# A minibinder against thymidylate kinase from Verrucomicrobiota

Target sequence: MRGSLITFEGGEGAGKSTQIGRLCERLIAEGKLSESDVVRVREPGGTSMGEGIRELLKRRDATISSEAEALLFAACRAQLVAEVIMPALKSGKVVVCDRFADSTVAYQQGGRGLPRESVHAVNELACQGITPRLTFLLDLPPEVGLARASTRDGGSPDRLEALDLAFHQRVREAYQLLAAAEPTRFLVLNAALSTDALAESIWHEVTRRFS

Starting binder sequence: MTKEERYELAEKFLKQVRQVRESIDKDDIKKFVKEIEKLLRKVKDPEQLEFLKMIAVQQLDIYYGENSEMEERLRSV

Computed backbone of the complex, before any changes:
Amino acid sequence: MRGSLITFEGGEGAGKSTQIGRLCERLIAEGKLSESDVVRVREPGGTSMGEGIRELLKRRDATISSEAEALLFAACRAQLVAEVIMPALKSGKVVVCDRFADSTVAYQQGGRGLPRESVHAVNELACQGITPRLTFLLDLPPEVGLARASTRDGGSPDRLEALDLAFHQRVREAYQLLAAAEPTRFLVLNAALSTDALAESIWHEVTRRFS
Amino acid sequence: MTKEERYELAEKFLKQVRQVRESIDKDDIKKFVKEIEKLLRKVKDPEQLEFLKMIAVQQLDIYYGENSEMEERLRSV
Repeated sequence: MRGSLITFEGGEGAGKSTQIGRLCERLIAEGKLSESDVVRVREPGGTSMGEGIRELLKRRDATISSEAEALLFAACRAQLVAEVIMPALKSGKVVVCDRFADSTVAYQQGGRGLPRESVHAVNELACQGITPRLTFLLDLPPEVGLARASTRDGGSPDRLEALDLAFHQRVREAYQLLAAAEPTRFLVLNAALSTDALAESIWHEVTRRFS
Repeated sequence: MTKEERYELAEKFLKQVRQVRESIDKDDIKKFVKEIEKLLRKVKDPEQLEFLKMIAVQQLDIYYGENSEMEERLRSV
């Protein structure tokens, strides 16, 4: 598992942050890794530049074209890869990332309708040859996930959370296609299951892949 | 296969799987597996067949949860 990138994907409110926390704790407690061997990051964000871009992307009052949106996410990703992910992987660490290149395919290609070739080129530049070893897709109906996100965030949705249900349904469908196209890289999980059940399934898959 | 070829094949197969799902009683796992077996038997290229079998098992697990017997039927095509 050293030198591996593990990513978590899914719509809003799917429980990615909770499951990442559980996995990182268990990697240290049971996986024979130190705290310094496990790097937890998120997108957009994870660097000084990326946190600034995250603020721009989340503002409800911002007018951002679909193309600019994809490029802003890609800029965050490119910086995160160069500054944090690639050095961590090269030093033999496990990186656990809350969203990665698949998010731009799901949201900007699937949700916004940007051309596949354009999104591919943007991701190729941003990822700099980094590919996740394993991706957990936390699959949840968007009406359920948006309700969970609203409750957790105090009822103040960000710019993408505020988009209509049809957008989020296209995002879900795009994730499902990604997982089908790469069935050895993805594990699709029913995010309506309990926190404990999901955590056990995730741990089982990590140990199966890396034992 | 290239990544693009996998994407195109997966997209086509997923549409077929959805059509099967919509044409049957949604609780009828055995009918689902039987109809997916028919789709898989039409695939002549061994590499494509092995790829589509993995998608079929993935879709079975998504719709019906883990079922070792039915998964093995799909893997055995």

The starting binder laid its first and third helices against a largely nonpolar patch. From helix 1, Y7, A10, E11 and L14 together covered the target's helical residues L177, A180 and A181. From helix 3, F51 and M54 met the following loop at P183, I55 touched A180, and Q58 and I62 reached V188 on a strand. Q58 also hydrogen-bonded to the backbone of A179.

All structures and binding outcomes here were computed, and none was measured. Each trial was compared with the working design, the best so far. Residues numbered above 100 belong to the target, and the rest to the binder.

## Trial 1: A to K at position 10, E to D at 11, M to L at 54, I to V at 62

Under these swaps, predicted affinity fell steeply, and they were dropped. No reliable binding pose emerged. A10 had sat against A180 and A181, where a long, charged lysine may not have fitted, but the other swaps also shortened or reshaped contacting side chains.

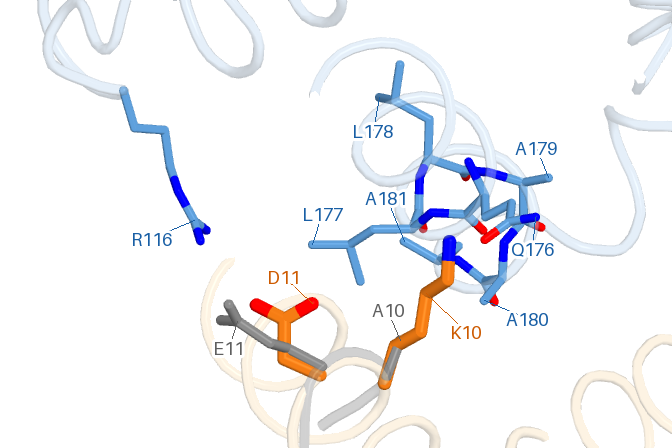
A to K at 10 and E to D at 11, overlaid on the earlier pose near L177, A180 and A181, with old side chains gray, new ones orange and target residues blue. These views use one predicted model apiece and draw its polar contacts as dashes; the text goes by what most predictions agree on, which may be fewer bonds.

## Trial 2: K to P at position 26, F to L at 51

This variant was predicted to bind better and became the working design. The smaller L51 kept phenylalanine's contact with P183 but gave up A181, while Y7 gained a hydrogen bond to E182. Loop position 26 made no lasting contact before or after. Leucine may have let the helices settle differently, though the proline could also have contributed.

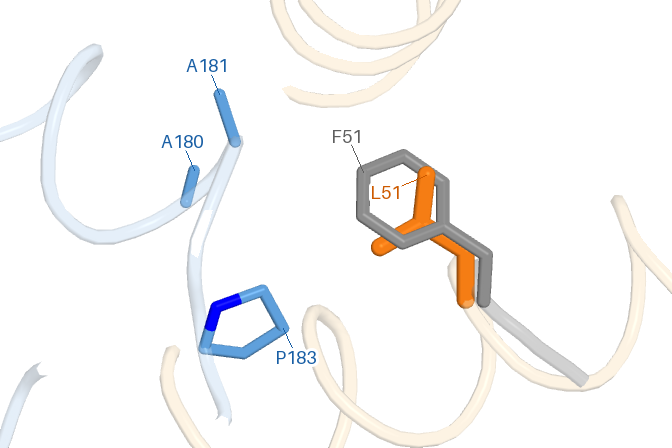
F to L at 51, beside A180, A181 and P183.

## Trial 3: K to Q at position 3, E to D at 4, A to L at 10, I to V at 55

Against the working design, this set was computed to be far worse and was discarded. The complex could not be modelled with confidence. K3 and E4 had only grazed the target, so likelier causes were crowding by L10 and trimming of I55, both at A180.

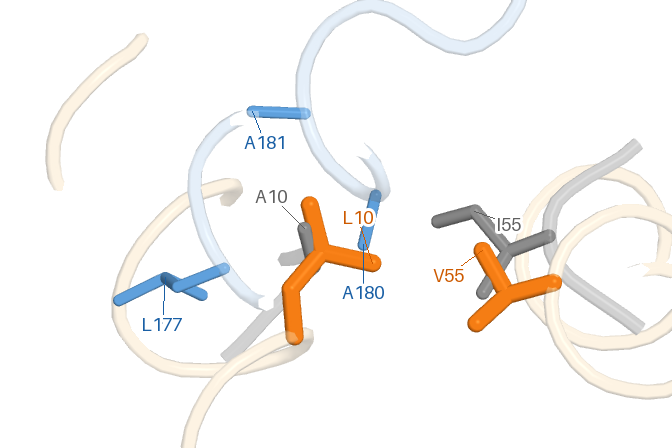
A to L at 10 and I to V at 55, near L177, A180 and A181.

## Trial 4: E to D at position 4, A to S at 10, L to A at 51, I to R at 55

The predicted outcome was a large loss, and the working design stood. No dependable pose was found. Serine and arginine put polar groups where nonpolar side chains had covered A180, and alanine shortened the reach toward P183. Any of these could have been costly.

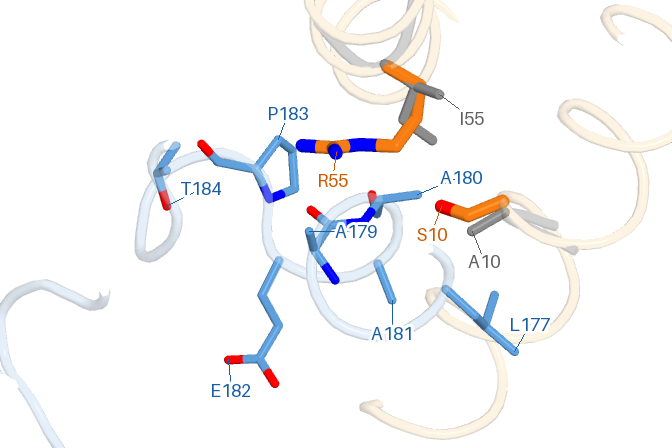
I to R at 55 and A to S at 10, overlaid on the earlier pose near A180 and A181.

## Trial 5: K to L at position 3, Y to K at 7, A to R at 10, L to Q at 51

The variant's modelled grip was much looser than before, and it was set aside. Its placement was uncertain. Y7 had lain against L177, L178 and A181 while bonding to E182. Losing that ring, and adding charged or polar groups at 7, 10 and 51, probably suited the nonpolar patch poorly.

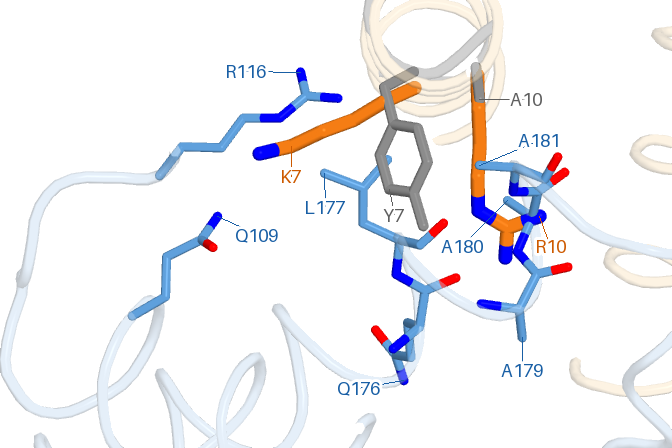
Y to K at 7 and A to R at 10, overlaid on the earlier pose near L177, A180 and A181.

## Trial 6: R to K at position 6, L to V at 51

The predicted grip loosened sharply, and neither swap was kept. R6 had hydrogen-bonded to the A181 backbone and L51 had touched P183, but neither replacement held a steady contact. The binder shifted, losing the Y7 bond to E182 and some helix 1 packing, despite a new salt bridge from R18 to E173. Both swaps were conservative, suggesting that reach and shape mattered at one or both positions.

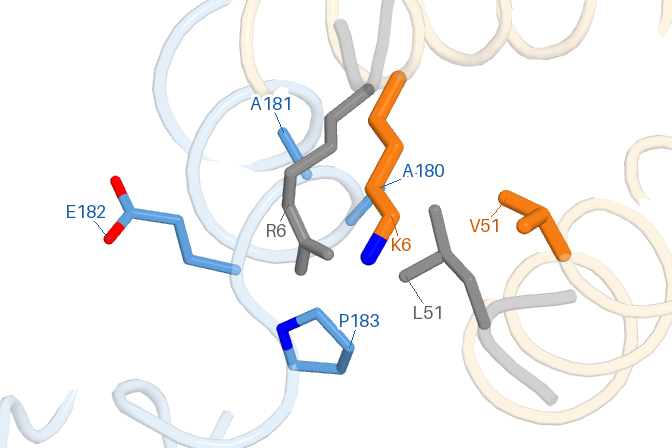
R to K at 6 and L to V at 51, near A181 and P183.

## Trial 7: E to W at position 11, L to W at 14, M to L at 54, I to F at 62

Under these swaps, computed affinity dropped heavily, and they were rejected. No credible pose resulted. E11 and L14 had rested on L177, and I62 on V188. Aromatic rings offered more nonpolar surface there, but may have been too bulky to let the helices seat.

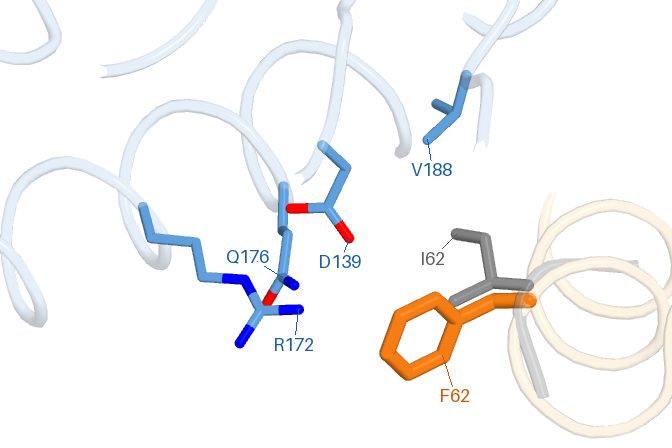
I to F at 62, overlaid on the earlier pose near D139, R172, Q176 and V188.

## Trial 8: K to R at position 3, A to M at 10, M to W at 54, Q to L at 58

This was predicted to be a much poorer binder and was not retained. Modelling gave no trustworthy arrangement. Leucine could not supply Q58's side-chain hydrogen bond to the A179 backbone, while M10 and W54 added bulk at existing contacts. Their effects could not be separated.

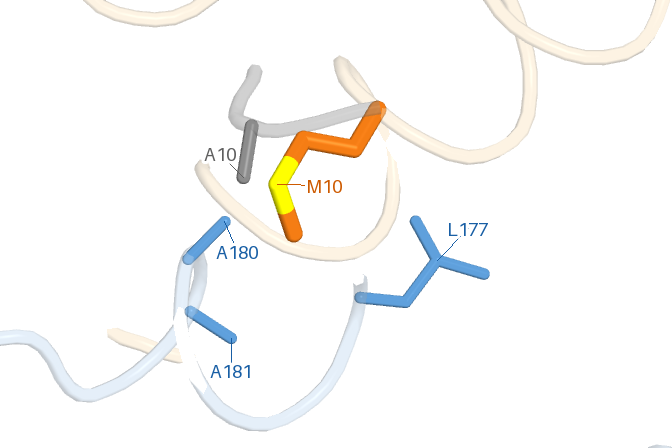
A to M at 10, beside L177, A180 and A181.

## Trial 9: R to K at position 6, A to V at 10, M to I at 54, I to Y at 55

Relative to the working design, the prediction was far worse, and nothing carried forward. The binder had no well-defined placement. V10 and Y55 both enlarged side chains facing A180, plausibly crowding it, and K6 repeated a swap that had accompanied loss of the A181 bond.

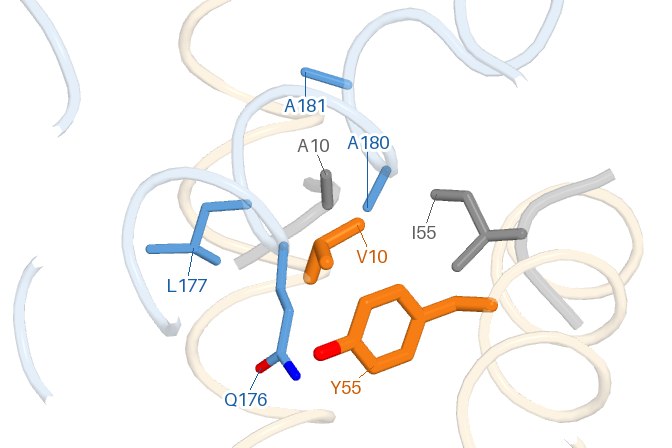
A to V at 10 and I to Y at 55, near L177, A180 and A181.

## Trial 10: Q to K at position 16, S to R at 23, D to R at 61, G to P at 65

The computed outcome was a large gain, and this variant became the working design. None of the replaced residues had steadily touched the target. Now P65, in the loop after helix 3, rested on N190 and L193, and R61 brushed L187, V188 and N190. K16 and R23 stayed out of contact.

Q58 added a hydrogen bond to the A180 backbone, Q59 bonded to Q176 and I62 reached D139, although Y7 lost its bond to E182. Proline may have stiffened the loop while supplying nonpolar surface, but no swap was tested alone.

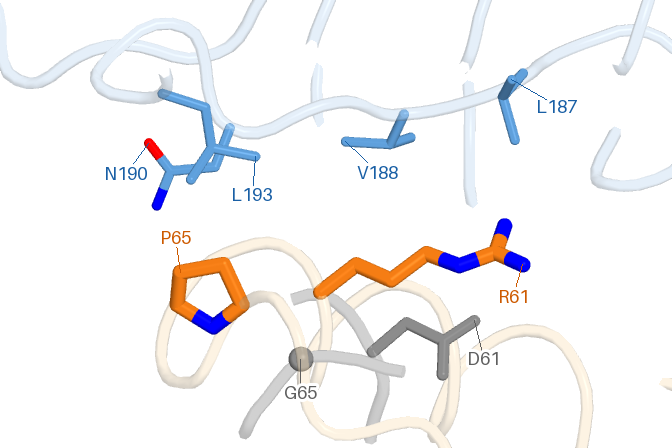
D to R at 61 and G to P at 65, beside L187, V188, N190 and L193.

## Trial 11: E to F at position 4, Q to R at 58, Q to E at 59, I to K at 62

The variant's predicted hold was far weaker, and it was discarded. In a shifted pose, R58 bonded to the Q176 backbone instead of A179 and A180. E59 lost Q176, and K62 lost isoleucine's contacts with D139, Q176, V188 and N190. F4 met R116 and E117, but helix 1 lost packing elsewhere. The new charges apparently could not replace the fit of the neutral residues.

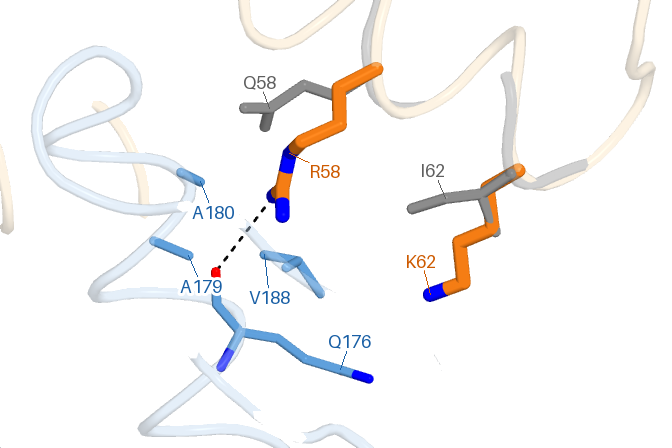
Q to R at 58 and I to K at 62 near Q176, A179, A180 and V188, with the old binder overlaid on the new pose.

## Trial 12: K to E at position 3, M to K at 54, Y to K at 63, P to G at 65

The modelled grip slackened greatly, and the working design remained. E3 formed a salt bridge with R116, and K54 kept P183 while hydrogen-bonding to T184. However, K63 lost tyrosine's bond to Q176, G65 left N190 and L193, and Q59 and I62 also released Q176. Losses around the end of helix 3 probably outweighed the new polar contacts.

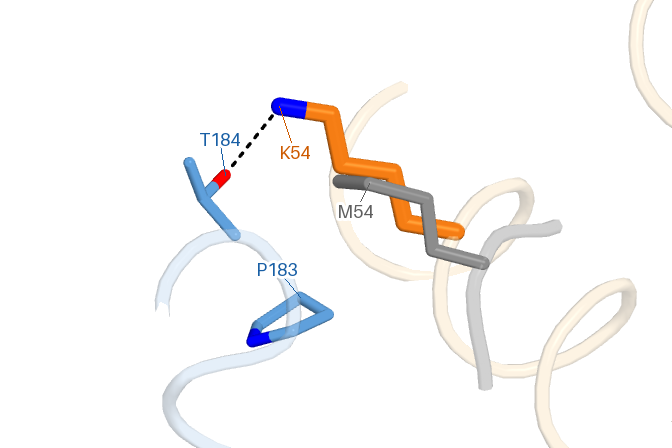
M to K at 54, beside P183 and T184.

## Trial 13: E to S at position 4, L to A at 14, I to V at 55, P to L at 65

Under these swaps, expected affinity declined steeply, and none was kept. The smaller A14 and V55 only skimmed the patch their predecessors had covered, and L65 did not reproduce proline's contacts. The binder moved, and Q58 lost its A179 bond. A new bond from S4 to R116 seemed poor compensation for the thinner packing.

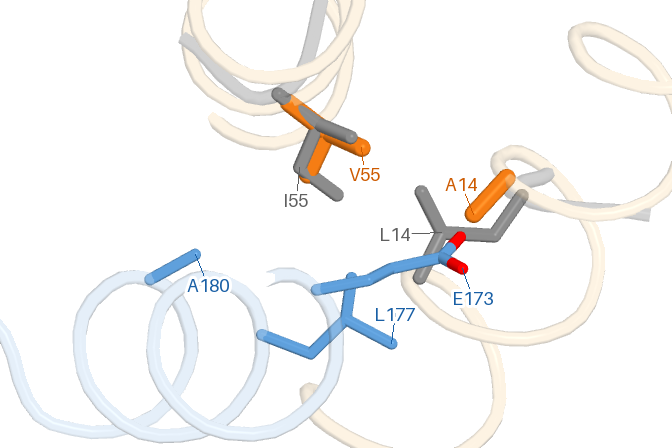
L to A at 14 and I to V at 55 near L177 and A180, with the old binder overlaid on the new pose.

## Trial 14: K to E at position 3, K to E at 31

This was predicted to be a roughly neutral change, so the working design stayed. Neither lysine had made a steady contact. E31, on helix 2, made none either, and E3 lay near the like-charged E182 without evident cost. That tolerance suggested that E3 was not the main problem in trial 12.

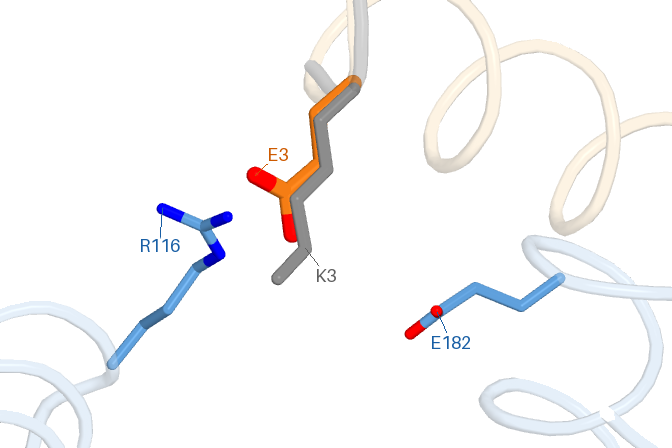
K to E at 3, with R116 and E182.

## Trial 15: Y to T at position 7, E to S at 11, L to Y at 51, Y to K at 63

Beside the working design, this variant was computed to be much worse and was dropped. No convincing pose was obtained. T7 and S11 probably left L177 poorly covered, Y51 added bulk at P183, and K63 replaced a partner of Q176.

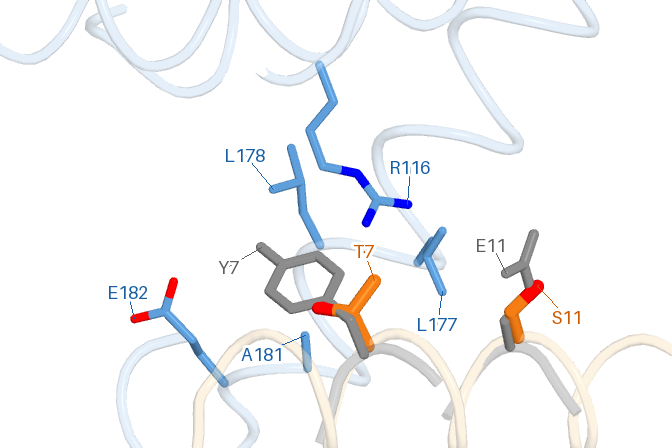
Y to T at 7 and E to S at 11, near L177, L178 and A181.

## Trial 16: M to E at position 54, Q to E at 59, R to F at 61, I to V at 62

The predicted result was a heavy loss, and the swaps were rejected. E59 kept its Q176 bond and gained a salt bridge with R172, while F61 settled on N190. But E54 lost methionine's contacts with P183 and T184, and V62 moved to P141 and R172. The shifted binder also lost packing on A180, which likely mattered more than the added charge pairing.

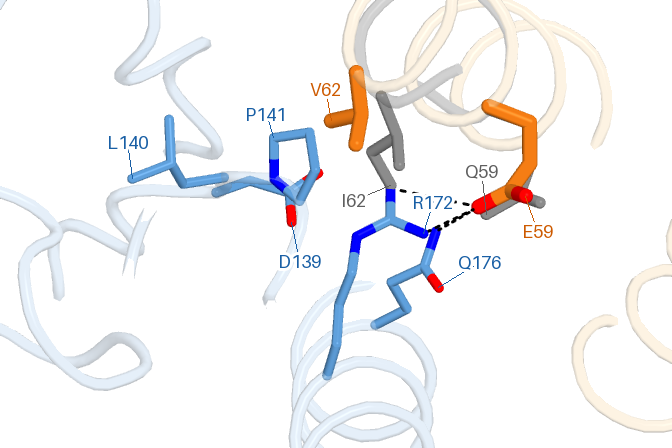
I to V at 62 and Q to E at 59 near P141, R172 and Q176, with the old binder overlaid on the new pose.

## The final design

The best design came from trial 10 and also carried the swaps of trial 2. It was predicted to bind far better than the start, with a confidently modelled interface.

Final binder sequence: MTKEERYELAEKFLKKVRQVRERIDPDDIKKFVKEIEKLLRKVKDPEQLELLKMIAVQQLRIYYPENSEMEERLRSV

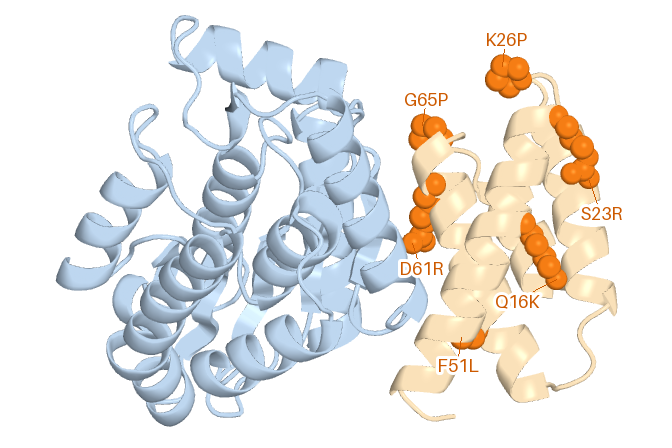
The final complex, with the target pale blue, the binder pale orange and side chains that differ from the start as orange spheres.

## What the target wants

Because swaps came in groups, preferences at individual positions remained inferences. The predictions favored close packing over L177, A180 and A181, with an aromatic Y7, a small A10, the longer side chain of E11, and medium-sized nonpolar L14 and I55. At P183 they favored L51 and the flexible M54.

Around this patch, they favored R6 and Q58 bonding to the target backbone, and Q59 and Y63 bonding to Q176. I62 on V188 and P65 on N190 and L193 extended the interface, with R61 alongside. Positions 3 and 31 appeared tolerant of charge reversal.

The predictions disfavored replacing A10, adding bulk or charge over the central patch, shortening its nonpolar partners, and trading established packing for peripheral salt bridges.